Engineer: The target is hydrogenase maturation protease: MEETAATLILGVGNVALGDEGFGIHVARRIKEIGVSDNVKVEAGGVAGFDLLGLLPGVERLVIVDVMDADMPPGEIGWFELDKDFKSSEASKLSFHQVGVVELLQIAGVIGLKPKVEFLVTRPTRIEWSFELSADVQQAADKAVQHLQRLFPRRAA

The starting minibinder is: MKRKFSEKRRIKILLRFIRRLKERLKKNKGSKEAKKALKKLLKLFMRYSSSPEVREVVEKALDKLLDKDFDDDDIEEIFEILLEFLE

In silico complex, binder last:
Amino acid sequence: MEETAATLILGVGNVALGDEGFGIHVARRIKEIGVSDNVKVEAGGVAGFDLLGLLPGVERLVIVDVMDADMPPGEIGWFELDKDFKSSEASKLSFHQVGVVELLQIAGVIGLKPKVEFLVTRPTRIEWSFELSADVQQAADKAVQHLQRLFPRRAA
Amino acid sequence: MKRKFSEKRRIKILLRFIRRLKERLKKNKGSKEAKKALKKLLKLFMRYSSSPEVREVVEKALDKLLDKDFDDDDIEEIFEILLEFLE
Repeated sequence: MEETAATLILGVGNVALGDEGFGIHVARRIKEIGVSDNVKVEAGGVAGFDLLGLLPGVERLVIVDVMDADMPPGEIGWFELDKDFKSSEASKLSFHQVGVVELLQIAGVIGLKPKVEFLVTRPTRIEWSFELSADVQQAADKAVQHLQRLFPRRAA
Repeated sequence: MKRKFSEKRRIKILLRFIRRLKERLKKNKGSKEAKKALKKLLKLFMRYSSSPEVREVVEKALDKLLDKDFDDDDIEEIFEILLEFLE
């Protein structure tokens, strides 16, 4: 595998709403640990419009978030937009507040069409809290390990 | 995120998209898609703009875009209106 794609890992969500902080917690941990040089990590700080400025040069976009999907508690799921489901199936992409799918549609009109992948877990507790539930913390650990395997630091 | 985009950089992003949408309309392909995308783009920009003066100019551009007789010249006018703020 000789492909050196520019990858953006984007953690989204809300750290103040319990399990809705999953994507941000995962992204923060990966940013602290470090990943391969061709991978950028953004943890929740990119406001919607500003994401458009980050997409040029990105060939692979990995969005880390919660999803109301039929999956075991504590497990992670990985799927690709337009392979495992279409963007027209917005109910499956009912991610909170950020409007990332809308941004991708706008970006696509000008030729910015990265491969979009979702790393997700099923939330079990959404309430005012800065802590993940036990199940989602387990999923966060798995997600971090998975991303480290996919994008190992060069020195590893 | 530690990186914050200035209002000027956001305008440059906006103009890049408008220029590409203009190119798409000239090809007479996806003009309906391009108009819809431009409308969404302007509304999104308005949400994150911090300058009342820039917001007013972008509002004028959005009003022009909602005109029933929208065409390629309208996109060029929107581009020119916004470009003045880069200079």

Analyst: All structures and outcomes here are predictions, with no measurements behind them.

Engineer: What does phenylalanine in place of the binder's Ile13 do?

Analyst: It is predicted to destabilize the complex greatly. Ile13, in helix 1, sits against the target's Phe49, Leu52 and Gly53. The variant has no reliable bound structure, so I can only infer that the ring is too bulky. Ile13 stays.

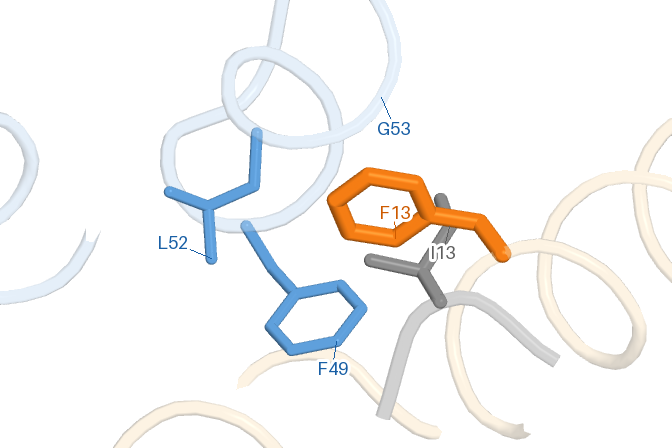
Phenylalanine (orange) in place of Ile13 (gray), overlaid on the earlier pose, with target residues Phe49, Leu52 and Gly53 (blue). These views use one predicted model apiece and draw its polar contacts as dashes; some don't hold up in repeat predictions, and the text doesn't count them.

Engineer: And lysine in place of Arg10, on the same helix?

Analyst: That probably ranks lower, so arginine remains. Both touch the target's Phe49, but lysine loses the salt bridge to its Asp50. Positive charge alone may not replace arginine's reach and shape.

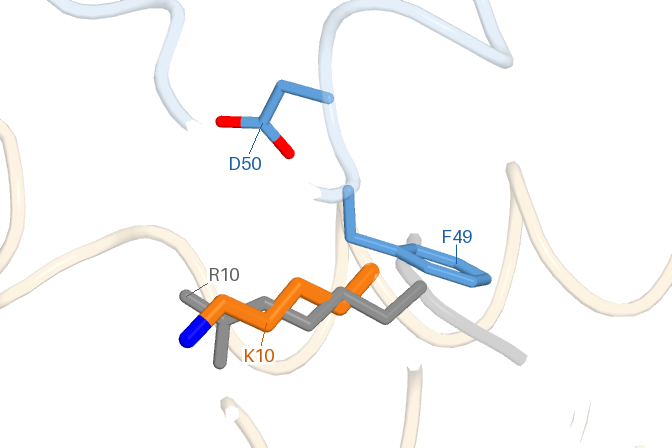
Lysine in place of Arg10, with the old binder overlaid on the new pose, beside target Phe49 and Asp50.

Engineer: What about proline in place of Phe5?

Analyst: The variant is far less likely to bind, by the model, and is dropped. Phe5 reaches from a loop to the target's Asp50 and Leu54. With proline, no dependable pose emerges, perhaps because it constrains the loop's backbone.

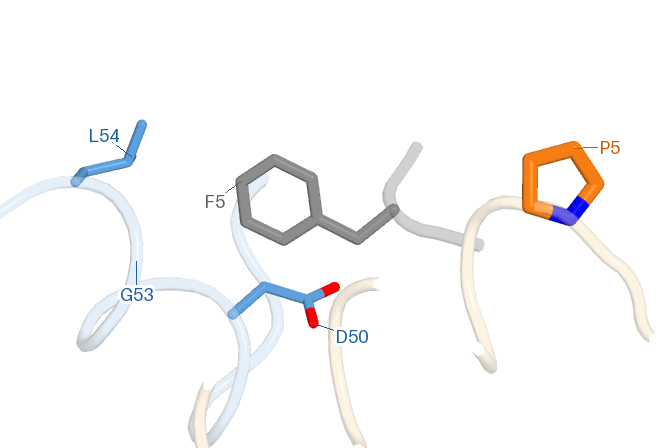
Proline in place of Phe5, overlaid on the earlier pose, with target Asp50, Gly53 and Leu54.

Engineer: How does tryptophan in place of Arg16 fare?

Analyst: Predicted affinity increases sharply. Arginine, on helix 1, only grazes the target's Pro56, whereas tryptophan lies against Pro56, Ile110 and Leu112. Its broad ring plausibly covers this nonpolar patch better than a charged chain. The binder's Arg24 also gains contact with Ile110. This becomes the best design so far.

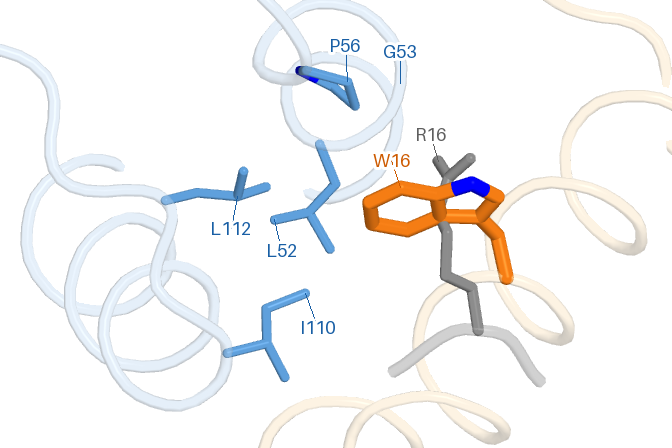
Tryptophan in place of Arg16, with target residues including Pro56, Ile110 and Leu112.

Engineer: Next door, what about tyrosine in place of Phe17?

Analyst: It is expected to help, and is carried forward. The ring keeps its contacts with the target's Leu52, Ala107, Ile110 and Leu112, and gains a hydrogen bond to the Leu52 backbone. The hydroxyl appears to add an anchor without sacrificing packing.

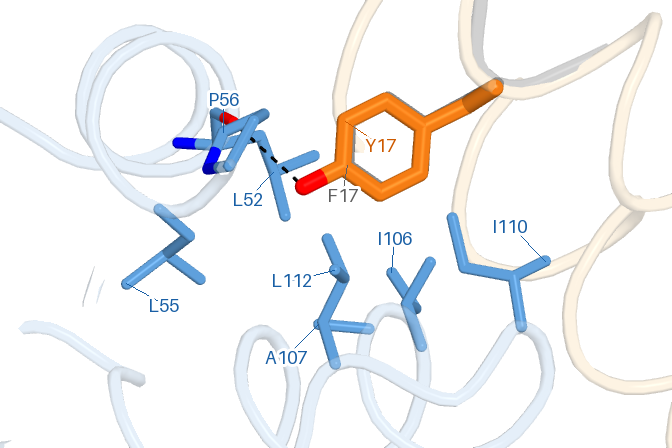
Tyrosine in place of Phe17, with target residues including Leu52, Ala107, Ile110 and Leu112.

Engineer: And valine in place of Arg20?

Analyst: Predicted affinity decreases, so Arg20 stays. Either residue meets the target's Ile110 from helix 1, so the contacts leave the loss unexplained.

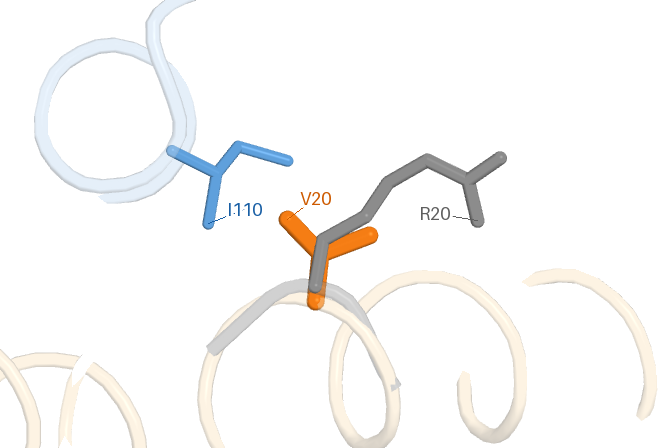
Valine in place of Arg20, beside target Ile110.

Engineer: In helix 2, what does methionine in place of Leu41 do?

Analyst: It ranks about the same and is not kept. Methionine retains leucine's contacts with the target's Phe49 and Ile106 and adds Leu52, while the binder's Tyr48 loses touch with target Gly48. This looks like an even trade between hydrophobic side chains.

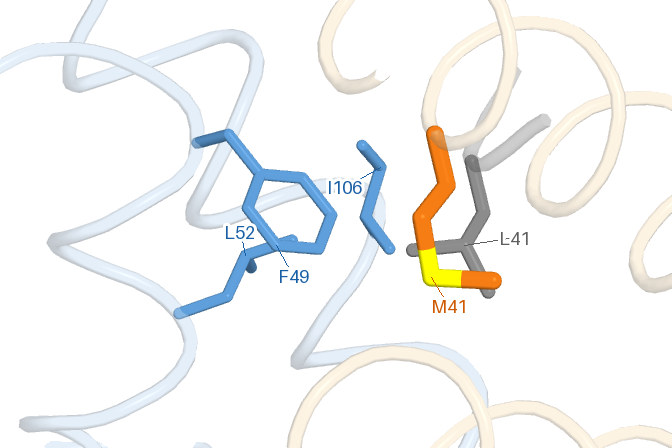
Methionine in place of Leu41, with target Phe49, Leu52 and Ile106.

Engineer: And methionine in place of Leu21?

Analyst: Predicted affinity hardly changes. Leucine, in helix 1, rests on the target's Val109 and Ile110, while methionine only brushes Ile106 and Ile110. Snug packing here may matter little. Leu21 remains.

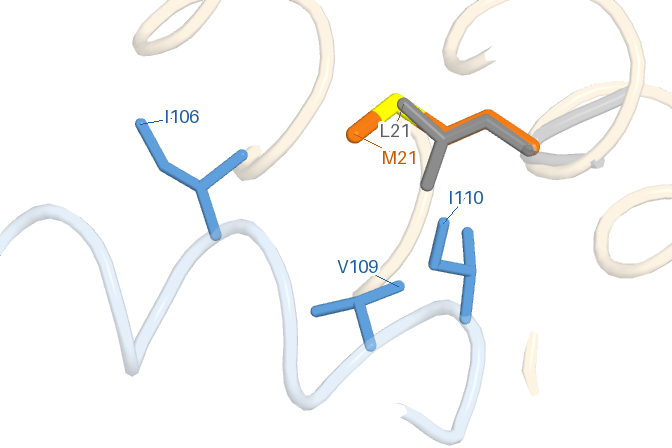
Methionine in place of Leu21, with target Ile106, Val109 and Ile110.

Engineer: What about arginine in place of Lys4?

Analyst: It is expected neither to help nor to hurt, and lysine stays. This loop residue scarcely reaches the target's Asp50, and arginine makes no lasting contact, which suggests a peripheral position.

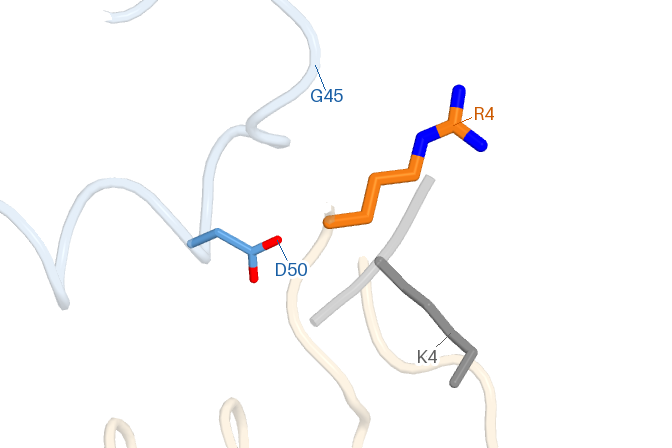
Arginine in place of Lys4, with target Gly45 and Asp50.

Engineer: Suppose a variant combines arginine in place of Leu21, isoleucine in place of Glu33 and histidine in place of Leu41?

Analyst: It ranks far lower and is discarded. Beforehand, Leu21 touches the target's Val109 and Ile110, Glu33 in helix 2 skims Val109, and Leu41 meets Phe49 and Ile106. The variant cannot be placed with confidence. Putting polar groups against nonpolar surface may be costly, but no single mutation can be blamed.

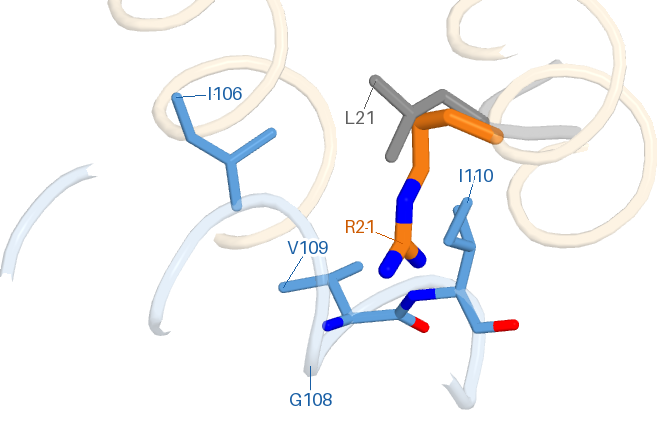
Arginine in place of Leu21, overlaid on the earlier pose, with target Ile106, Gly108, Val109 and Ile110.

Engineer: How about phenylalanine in place of Leu14, histidine in place of Leu44 and alanine in place of Tyr48?

Analyst: Together they are predicted to stabilize the complex, giving the best design so far. In helix 1, Phe14 settles against the target's Phe49, which leucine hardly reaches. In helix 2, His44 gives up Phe49, keeps target Leu103 and hydrogen-bonds to neighbouring Glu102. Ala48 retains Phe49 but loses tyrosine's contacts with target Ala47 and Gly48. The aromatic packing and hydrogen bond may outweigh those losses, though the credit belongs to the set.

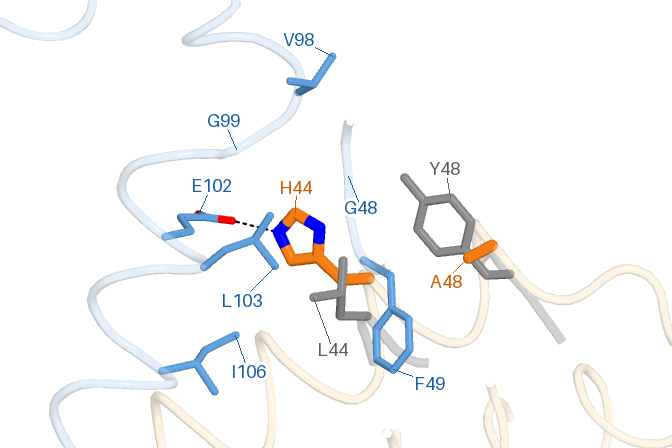
Histidine in place of Leu44 and alanine in place of Tyr48, with target residues including Phe49, Glu102 and Leu103.

Engineer: What follows from leucine in place of Phe5, tyrosine in place of Ile13 and lysine in place of Ala48?

Analyst: Predicted affinity decreases steeply, and none is kept. Leu5 lets go of the target's Asp50 and Leu54. Tyr13 holds target Phe49 and Gly53 but loses Leu52. Lys48 still touches Phe49 and adds a hydrogen bond to the backbone of target Ala47. A poorly fitting ring at position 13 would echo the phenylalanine variant, although this combination cannot isolate it.

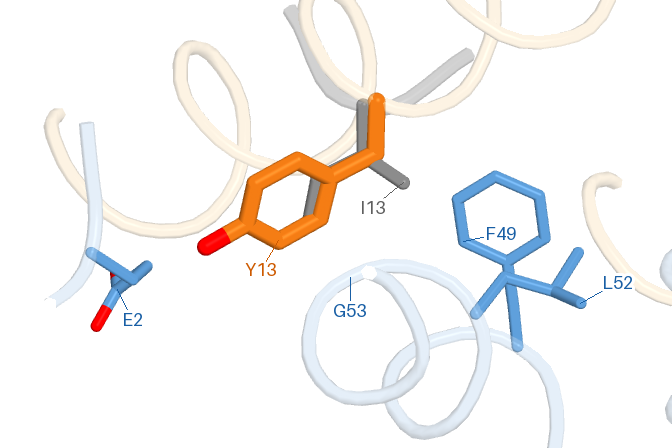
Tyrosine in place of Ile13, with target Glu2, Phe49, Leu52 and Gly53.

Engineer: And lysine in place of Phe5, valine in place of Ile13 and tyrosine in place of Arg24?

Analyst: That ranks roughly level with the best design so far, which stands. Lys5 loses phenylalanine's contacts, while Val13 preserves isoleucine's and adds the target's Met1. Tyr24, in helix 1, touches target Val109 without arginine's hydrogen bond to its backbone. A small branched residue seems acceptable at 13, and Phe5 may be replaceable, unless the mutations offset one another.

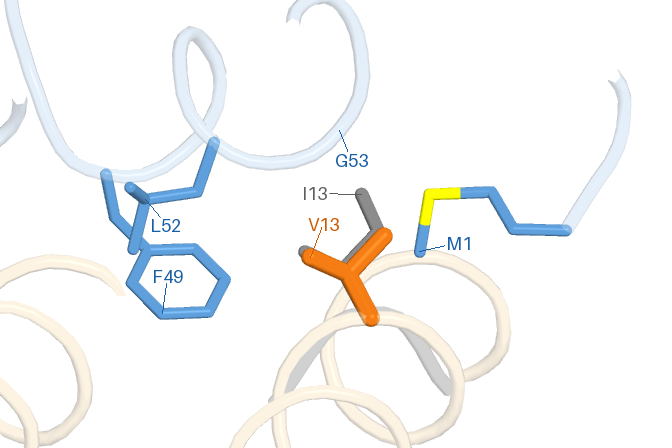
Valine in place of Ile13, with target Met1, Phe49, Leu52 and Gly53.

Engineer: What about histidine in place of Arg10, lysine in place of Arg20 and glutamine in place of Ala37?

Analyst: The combination is expected to hurt badly and is set aside. His10 keeps the target's Phe49 but trades the Asp50 salt bridge for a hydrogen bond. Lys20 still meets target Ile110, and Gln37, in helix 2, extends from target Val109 to Gln105 and Ile106 as well. The binder's Arg9 now pairs with Asp50, while its Phe5 disengages. Rearrangement around Asp50 may contribute, but the causes cannot be separated.

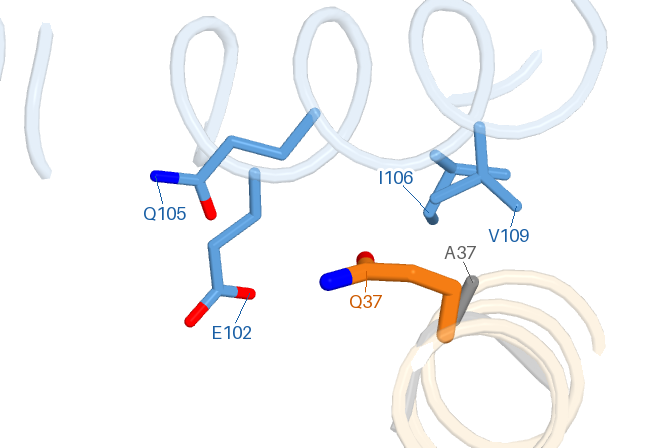
Glutamine in place of Ala37, with target Glu102, Gln105, Ile106 and Val109.

Engineer: How does isoleucine in place of Glu76 fare?

Analyst: Predicted affinity is essentially unchanged, so Glu76 stays. Neither residue, in helix 4, makes sustained contact with the target. The binder's Arg24 loses its hydrogen bond to target Val109, at no apparent cost.

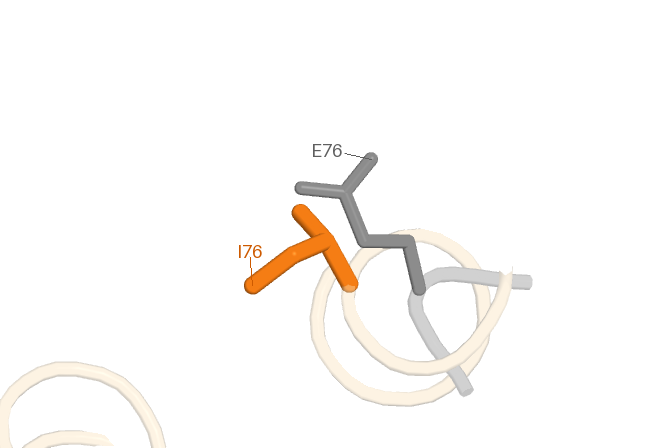
Isoleucine in place of Glu76, with no target residue near enough to draw.

Engineer: And valine in place of Lys2, tryptophan in place of Phe14 and tryptophan in place of His44?

Analyst: By the model, this variant is much less likely to bind, and it is dropped. Val2 removes a positive loop charge near the target's Lys31. Trp14 keeps target Phe49, while Trp44 hydrogen-bonds to target Glu102 and lies against Gly48, Gly99, Glu102 and Leu103. The binder's Arg24 gains target Ile110. These seemingly favorable contacts don't explain the result, though two large rings might strain the fit.

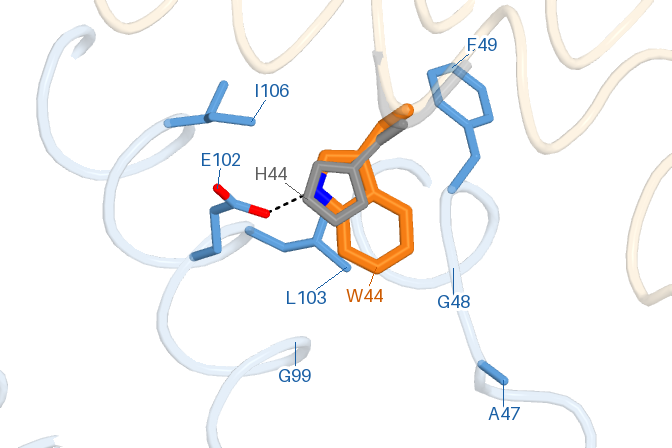
Tryptophan in place of His44, with target residues including Gly48, Gly99, Glu102 and Leu103.

Engineer: Which design is best overall?

Analyst: The one carrying Phe14, Trp16, Tyr17, His44 and Ala48. It ranks far higher than the start, with a confidently predicted interface: MKRKFSEKRRIKIFLWYIRRLKERLKKNKGSKEAKKALKKLLKHFMRASSSPEVREVVEKALDKLLDKDFDDDDIEEIFEILLEFLE

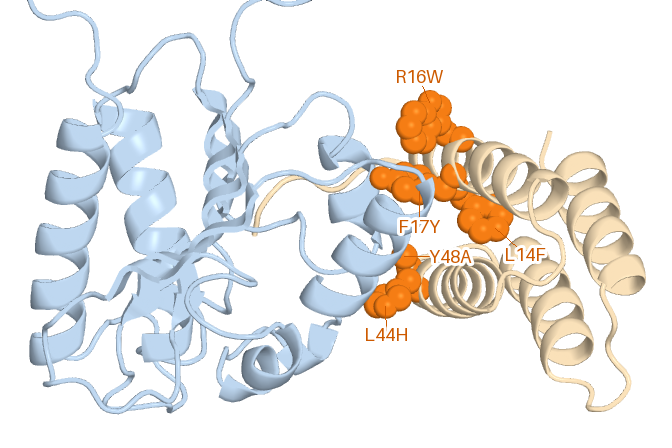
The final complex, with the target pale blue, the binder pale orange and side chains that differ from the start as orange spheres.

Engineer: What does this target want from a binder?

Analyst: The predictions favor two helices covering its nonpolar surface, with a few well-placed polar bonds. The clearest gains are tryptophan at binder position 16, over the target's Pro56, Ile110 and Leu112, and tyrosine at 17, bonded to its Leu52 backbone.

Around the target's Phe49, they favor a compact branched residue at 13 and hydrophobic ones at 41 and, though never varied, 45. Phe14, His44 and Ala48 are favored as a group, with histidine reaching target Glu102. Arginine is preferred to valine at 20, and probably to lysine at 10, where it pairs with target Asp50.

They disfavor aromatic rings at 13 and proline at 5. On evidence from combinations only, they also caution against polar replacements at 21 and 41 and paired tryptophans at 14 and 44. Extra contacts alone do not ensure higher predicted affinity.